The target was a bacterial protein containing a cupin 2 conserved barrel domain. Its site combined a short strand and adjoining loop with a stretch of loops and helices near the C-terminus.

Target sequence: MQHSKPAPVFTDNRGSITDILAKVPLDAVTIIRSNKGVVRGNHYHKNTVQWIYLQSGRLKSLTQTGDAPVVAGILEPGDLLLTEALEKHAIIALEDSEFFVFTHGPRGGDGYEDDTYPLEIPLEAVEIKLQA

The binder was a nanobody with this starting sequence: QVQLVESGGGLVQPGGSLRLSCVDSRSIVSSYVNNWYRQAPGKERELVAALTRSGRAYYADSVKGRFTISRDNAKNTVYLQMRDLKPEDTAVYYCNLDDSKRDISTPWGQGTQVTVSS

Computed backbone of the complex, before any changes:
């Protein structure tokens, strides 16, 4: 739903400093690598909030809240995507990609799976309006 | 370890039929959403059919009425029956199993080539 690119808070001839997230409670940080073509997600969470920060590669995001139209986005390196609780989401690797997931809520072990609810059909099917 | 094997492609004339198969030696296909994608030369891979865990089928407009996705649980096989094939159906066809509960993607198989030409 929320798609942004955090800007550097400081830049000079030595480099830059960028705060990806600030003043946000987190329970986990996870690094994920997806080979080109891999699809992740096609689910929602009731309690878990996630921020996806793309470090390298290129991702297509699909999100949907309720019966609203599916929203598609393209994540490039440095982009940050917020997937809120109850927001259906899928992430498709357009290239080999590495990204960080910052999580508030259940993550790791059995907690994440207990708060993960699979979709009936992939969001890609909804996006392109596959018909019964 | 999931390794999908697609088969059943070939060269066919317009109006012809083919049945594609997808077999996974380790996965029970009825536990997943089953998908068929295709990729024509120079184009992105596109989703053409999906079969839900409960057995409900969905199709892209370009293939609806001509393609049928199904599953044979006894043979642990997913099928794509293609009828009334057209030159624009020419592509490599891939199947995919979606385990969105565990956020575990299945690797792509090698695919099976379908070529429709007069």
């Amino acid at each position: 739903m929320q798609h942004s690119k955090p800007a550097p808070v400081f830049t000079d001839n030595r480099g830059s400093i960028t705060d990806i997230l600030a003043k946000v409670p987190l329970d986990a940080v996870t690094i994920i690598r997806s080979n080109k073509g891999v699809v992740r997600g096609n689910h929602y969470h009731k309690n878990t909030v996630q921020w996806i920060y793309l470090q390298s590669g290129r991702l297509k995001s699909l999100t949907q809240t309720g019966d609203a139209p599916v929203v598609a986005g393209i994540l490039e390196p440095g982009d940050l995507l917020l997937t809120e609780a109850l927001e259906k989401h899928a992430i498709i690797a357009l290239e080999d990609s590495e990204f960080f997931v910052f999580t508030h809520g259940p993550r790791g072990g059995d907690g994440y799976e207990d708060d993960t609810y699979p979709l009936e059909i992939p969001l890609e099917a909804v996006e392109i309006k596959l018909q019964a | 370890q999931v390794q999908l094997v697609e088969s059943g492609g070939g060269l066919v004339q317009p109006g012809g039929s083919l049945r594609l198969s997808c077999v996974d030696s380790r996965s029970i296909v009825s536990s997943y959403v089953n998908n068929w994608y295709r990729q024509a030369p120079g184009k992105e891979r596109e989703l053409v059919a999906a079969l839900t865990r409960s057995g409900r089928a969905y199709y892209a407009d370009s293939v609806k009425g001509r393609f049928t996705i199904s599953r044979d649980n006894a043979k642990n096989t997913v099928y794509l029956q293609m009828r009334d094939l057209k030159p624009e159906d020419t592509a490599v066809y891939y199947c995919n199993l979606d385990d969105s509960k565990r956020d575990i993607s299945t690797p792509w198989g090698q695919g099976t080539q379908v070529t429709v030409s007069s």

Numbering runs sequentially along each chain, without an antibody scheme. All structures and binding effects described here, however plausible, were computed rather than measured.

At the start, the binder's CDR3 lay against target residues R40 to H43 and E113 to P118, while CDR2 met L119 to I121 and the C-terminal tail. In the framework, Y37 hydrogen-bonded to the target's E124, L47 rested on the helix bearing it, and W108 met the target's G37. Each variant was built on, and compared with, the best design so far, the incumbent.

## Variant 1: T52K and K101W

Modeling suggested that, upon T52K in CDR2 and K101W in CDR3, the binder lost much of its affinity. T52 had rested against the target's E120, and K101 had hydrogen-bonded to the backbone of target residues E113 and T116. Tryptophan could hardly reproduce an amine's bonds, but no reliable pose emerged and neither mutation could be singled out.

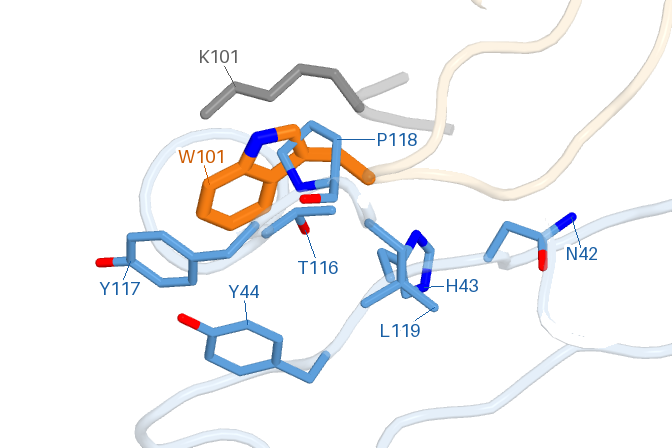
K101W is overlaid on the earlier pose near target residues H43, T116 and P118, with the old side chain gray, the new one orange and the target blue. Here and below, any dashes link polar atoms that lie close in one sampled model; only those that persist from model to model count as bonds in the text.

## Variant 2: S100Y

S100Y, in CDR3, was predicted to strengthen binding. Serine had touched the target's N42 and hydrogen-bonded to its backbone. Tyrosine gave up that bond, kept a main-chain bond to the target's H43, and packed against N42, P118 and P122. Aromatic rings sit well against prolines, which probably outweighed the loss of binder contacts from V33 to P122 and from D98 to N42. This variant became the incumbent.

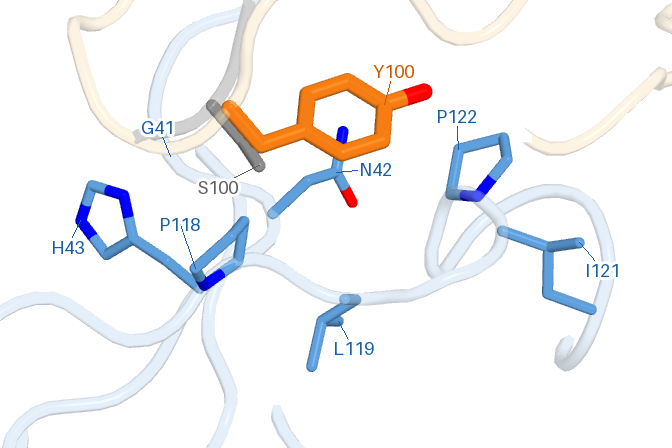
S100Y is shown with target residues N42, H43, P118 and P122.

## Variant 3: R53I and R102F

Once R53I in CDR2 and R102F in CDR3 were introduced, the binder was expected to bind far more loosely. R53 had only grazed target residues P118 to E120, and R102 had lain against the target's E113. Removing positive charge beside these glutamates may have been costly, but without a dependable pose the cause remained open.

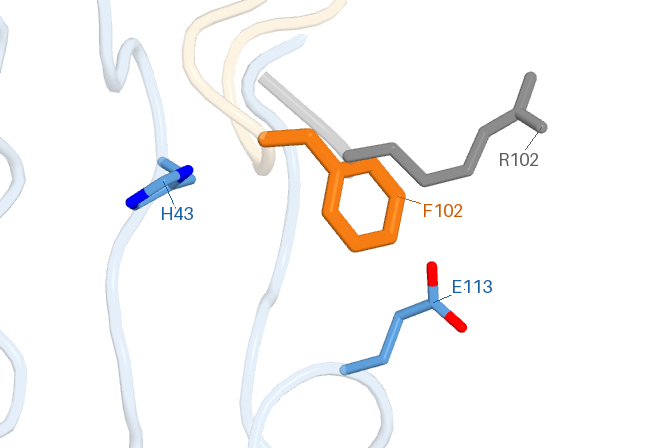
R102F is overlaid on the earlier pose beside target residues H43 and E113.

## Variant 4: T52S and D98A

The model suggested that T52S with the CDR3 mutation D98A enhanced recognition of the target. Threonine had only packed against the target's E120, whereas serine also hydrogen-bonded to it. Position 98 made no lasting contact before or after, and the binder's L47 and Y58 lost contacts with the target's tail. The new bond was a plausible source of the gain, although the mutations were never separated. Both were carried forward.

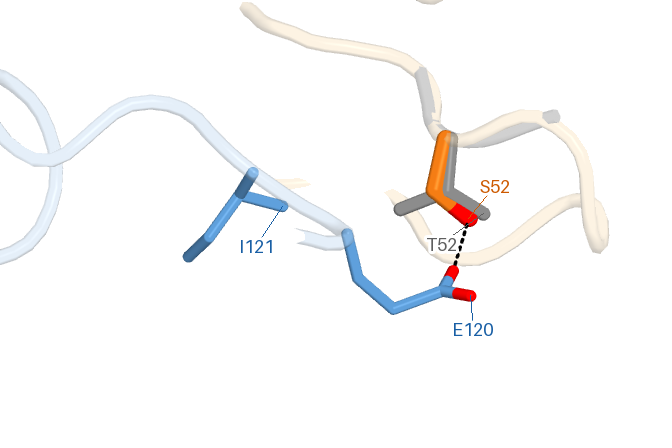
T52S is shown with target residues E120 and I121.

## Variant 5: Y100S

Upon the reversion Y100S, the binder lost much of its modeled affinity. Serine hydrogen-bonded to the backbone of the target's G41 and N42 and still touched P118, but did not reach P122. Polar bonds apparently could not replace the surface covered by the ring.

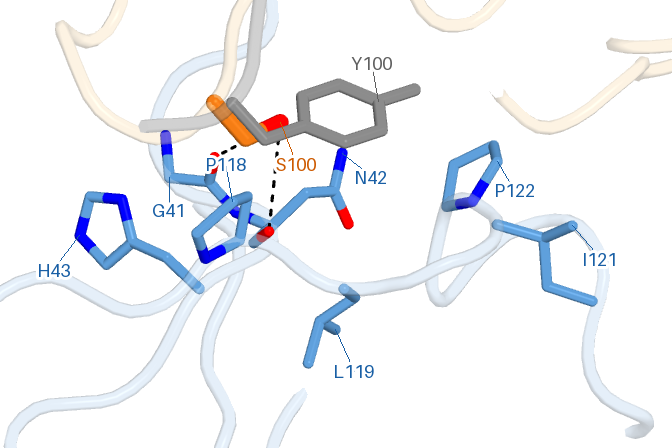
Y100S is shown with target residues G41, N42, P118 and P122.

## Variant 6: Y58N

Y58N, in CDR2, was predicted to leave binding about the same. Tyrosine had rested on the target's A125; asparagine touched I121 instead, and the binder's K101 stopped packing against the target's E113. The ring at position 58 seemed to contribute little, and the incumbent stayed.

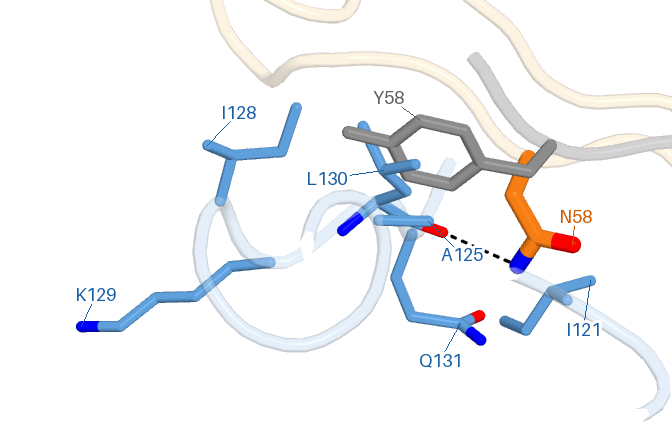
Y58N is shown with target residues I121, A125 and I128.

## Variant 7: S52L

With S52L in place, the binder was expected to hold the target far more loosely. Leucine still touched the target's E120 but could not hydrogen-bond to it, and the binder's neighboring S54 lost its own bond to that glutamate. A bulky hydrocarbon had probably deprived the carboxylate of its polar partners.

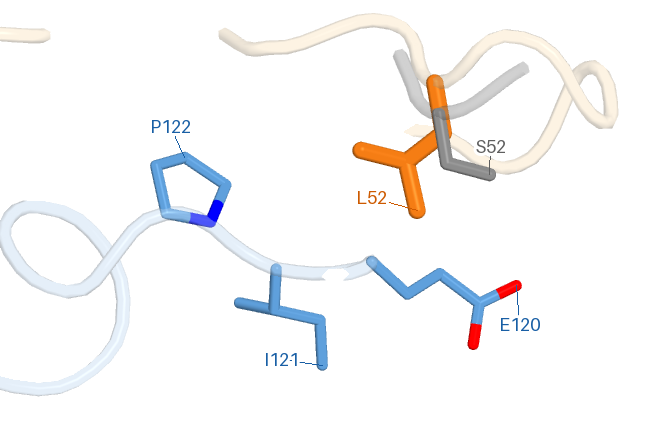
S52L is shown with target residues E120, I121 and P122.

## Variant 8: Y100S and D103W

The model suggested that Y100S with D103W, both in CDR3, severely hindered recognition. Y100 had spanned the target's P118 and P122, while D103 had packed against the target's R40 and hydrogen-bonded to the backbone of G41. No credible pose was found. Because Y100S alone had been very damaging, the pair revealed little about tryptophan.

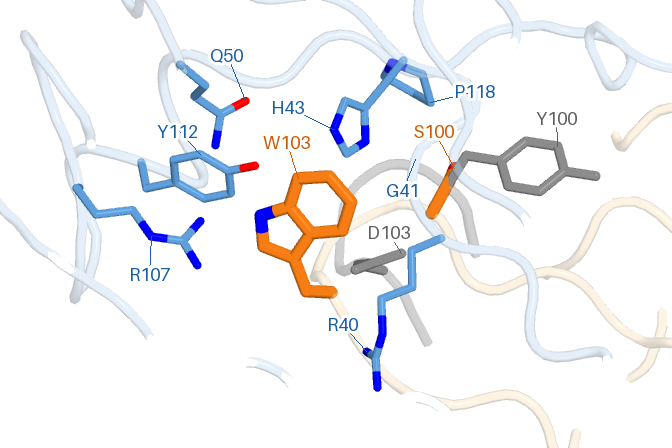
D103W and Y100S are overlaid on the earlier pose near target residues R40, G41, H43 and P118.

## Variant 9: Y58F

Modeling suggested that, upon Y58F, the binder roughly retained its affinity. Phenylalanine rested on the target's A125 as tyrosine had, so the hydroxyl appeared dispensable. Together with Y58N, this marked a tolerant position. The incumbent kept its tyrosine.

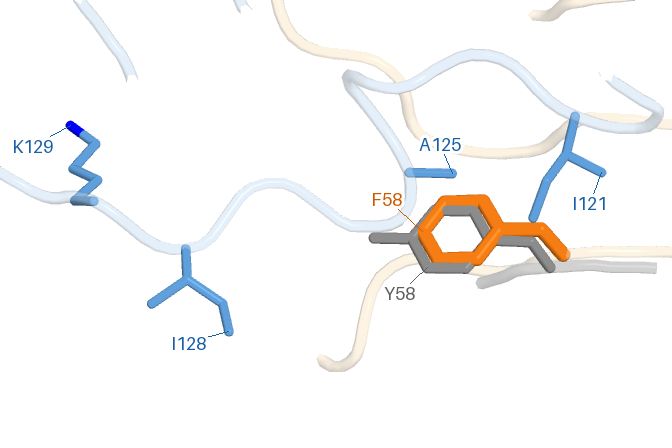
Y58F is shown with target residues I121, A125 and I128.

## Variant 10: Y100F and D103W

Y100F with D103W was predicted to weaken binding greatly. Phenylalanine preserved tyrosine's contacts and added the target's L119 and I121, but tryptophan lost aspartate's hold on R40 and G41 and found no stable partner. The binder shifted, bringing its L47 and Y58 against the target's tail. The contacts pointed toward D103W, although a role for the missing tyrosine hydroxyl could not be excluded.

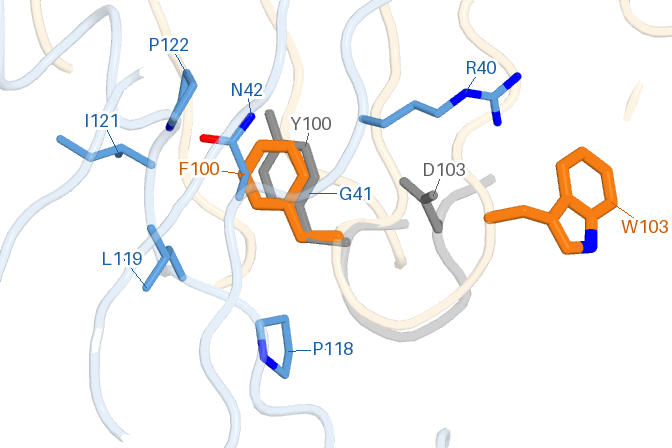
Y100F and D103W are shown with target residues R40, G41, P118 and P122.

## Variant 11: S52H and R102V

Once S52H and R102V were introduced, the modeled binder bound far more loosely, and no trustworthy pose remained. S52 had hydrogen-bonded to the target's E120, and R102 had by now formed a salt bridge with the target's E113. Histidine may have been too large for the first role, and valine lacked the charge for the second; either could have explained the loss.

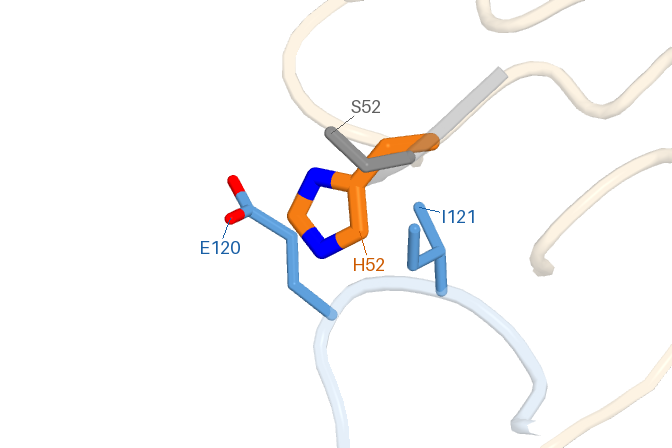
S52H is shown with target residues E120 and I121.

## Variant 12: K101H and S105R

The model suggested that K101H with S105R, both in CDR3, strongly hindered recognition. K101 had extended along the target's P118 to bond with the backbone of E113 and T116, whereas S105 had merely brushed the target's V39. Histidine lacks lysine's reach, and arginine might have been repelled by the target's R40, but the absence of a reliable pose left both ideas untested.

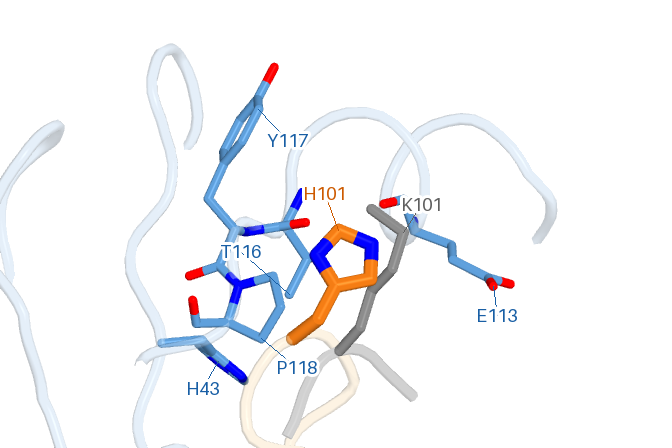
K101H is overlaid on the earlier pose near target residues E113, T116 and P118.

## Variant 13: Y100N and S105G

Upon Y100N and S105G, the binder's predicted affinity fell sharply. Asparagine kept contact with the target's N42, H43 and P118 but lost P122, while glycine, like serine before it, only skimmed the strand around the target's V39. The pose moved: the binder's Y37 stopped packing against E124, and its L47 and Y58 met the target's tail. The loss of P122 echoed Y100S, though glycine's flexibility may also have contributed.

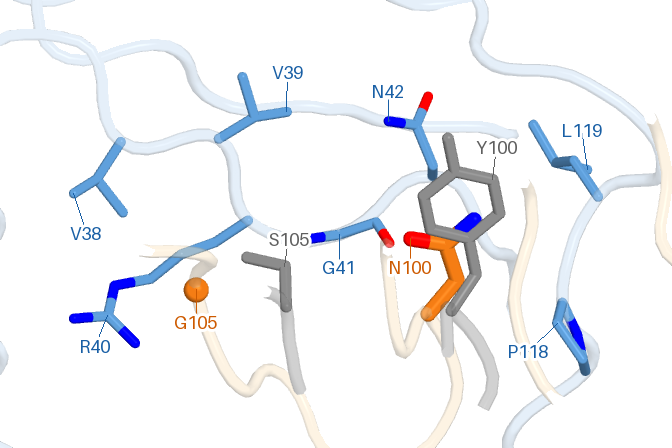
Y100N and S105G are shown with target residues V39, R40, N42 and P118.

## Variant 14: Y100M

Y100M was predicted to weaken binding. Methionine kept contact with the target's N42, H43 and P122 and added L119 and I121, but released P118; the binder's V33 also returned to P122. The penalty was smaller than with serine, suggesting that a flexible nonpolar chain partly replaced a ring spanning both prolines.

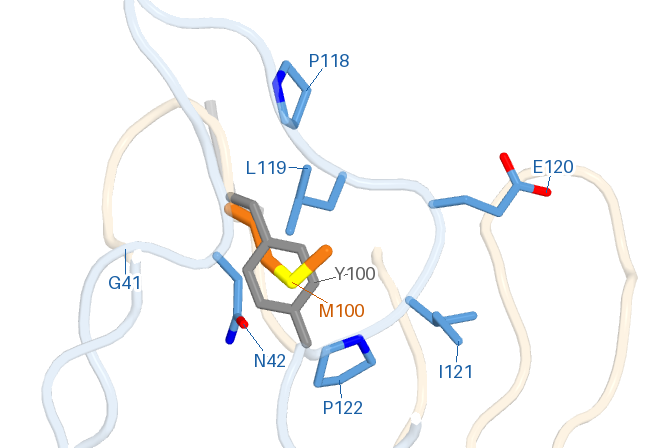
Y100M is shown with target residues N42, P118, L119, I121 and P122.

## Variant 15: K101R and D103W

With K101R and D103W together, the binder was expected to bind much more loosely. Arginine still lay on the target's T116 and P118 but lost lysine's backbone hydrogen bonds and its packing against E113. Tryptophan gave up the bond to the target's G41, instead packing against I32, R40, H43 and Y112 and making a main-chain bond to R40. The binder's L47 and Y58 also reached the target's tail. The added packing apparently failed to repay the lost polar interactions, though neither mutation was isolated.

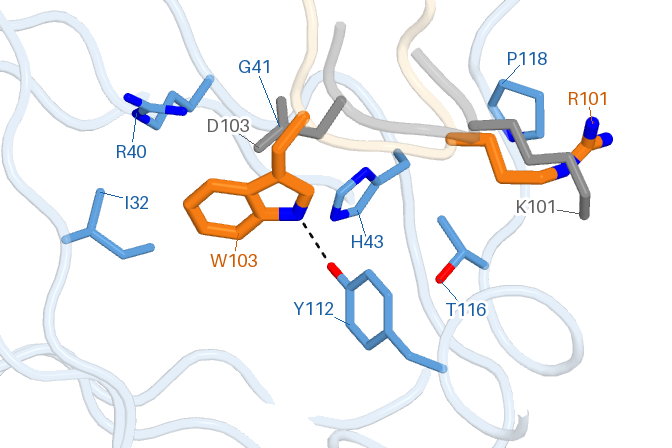
D103W and K101R are shown with target residues R40, H43, Y112, T116 and P118.

## The final design

The best design overall was variant 4, carrying T52S, D98A and S100Y. It was predicted to bind far better than the starting nanobody, with moderate confidence in the modeled interface.

Final sequence: QVQLVESGGGLVQPGGSLRLSCVDSRSIVSSYVNNWYRQAPGKERELVAALSRSGRAYYADSVKGRFTISRDNAKNTVYLQMRDLKPEDTAVYYCNLADYKRDISTPWGQGTQVTVSS

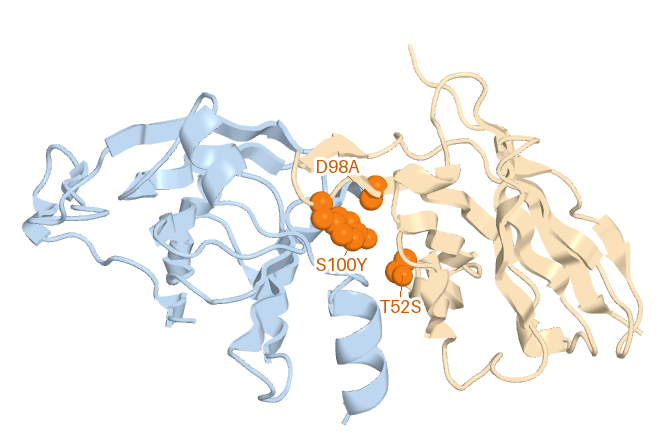
The final complex is shown with the target pale blue, the binder pale orange and the side chains that differ from the start as orange spheres.

## What the target wanted

Most clearly, the predictions favored tyrosine at binder position 100, spanning the target's P118 and P122 beside N42. Serine and methionine each did worse there; phenylalanine was never tested alone. At position 52 they favored a small hydroxyl side chain, which joined S54 in bonding to the target's E120, and disfavored leucine.

The favored CDR3 also kept K101 reaching the target backbone at E113 and T116, R102 paired with E113, and D103 against R40 and G41. Every variant altering these binder residues fared far worse, although each carried a second mutation. Framework residues Y37, L47 and W108 completed the interface but were never varied, while position 58 accepted both asparagine and phenylalanine.

The predictions thus argued against bulk at position 52, small polar residues at 100 and, more tentatively, replacing the charged residues at 101 to 103. Extra packing, whether from tryptophan at 103 or along the target's tail, did not rescue variants that had given up these interactions.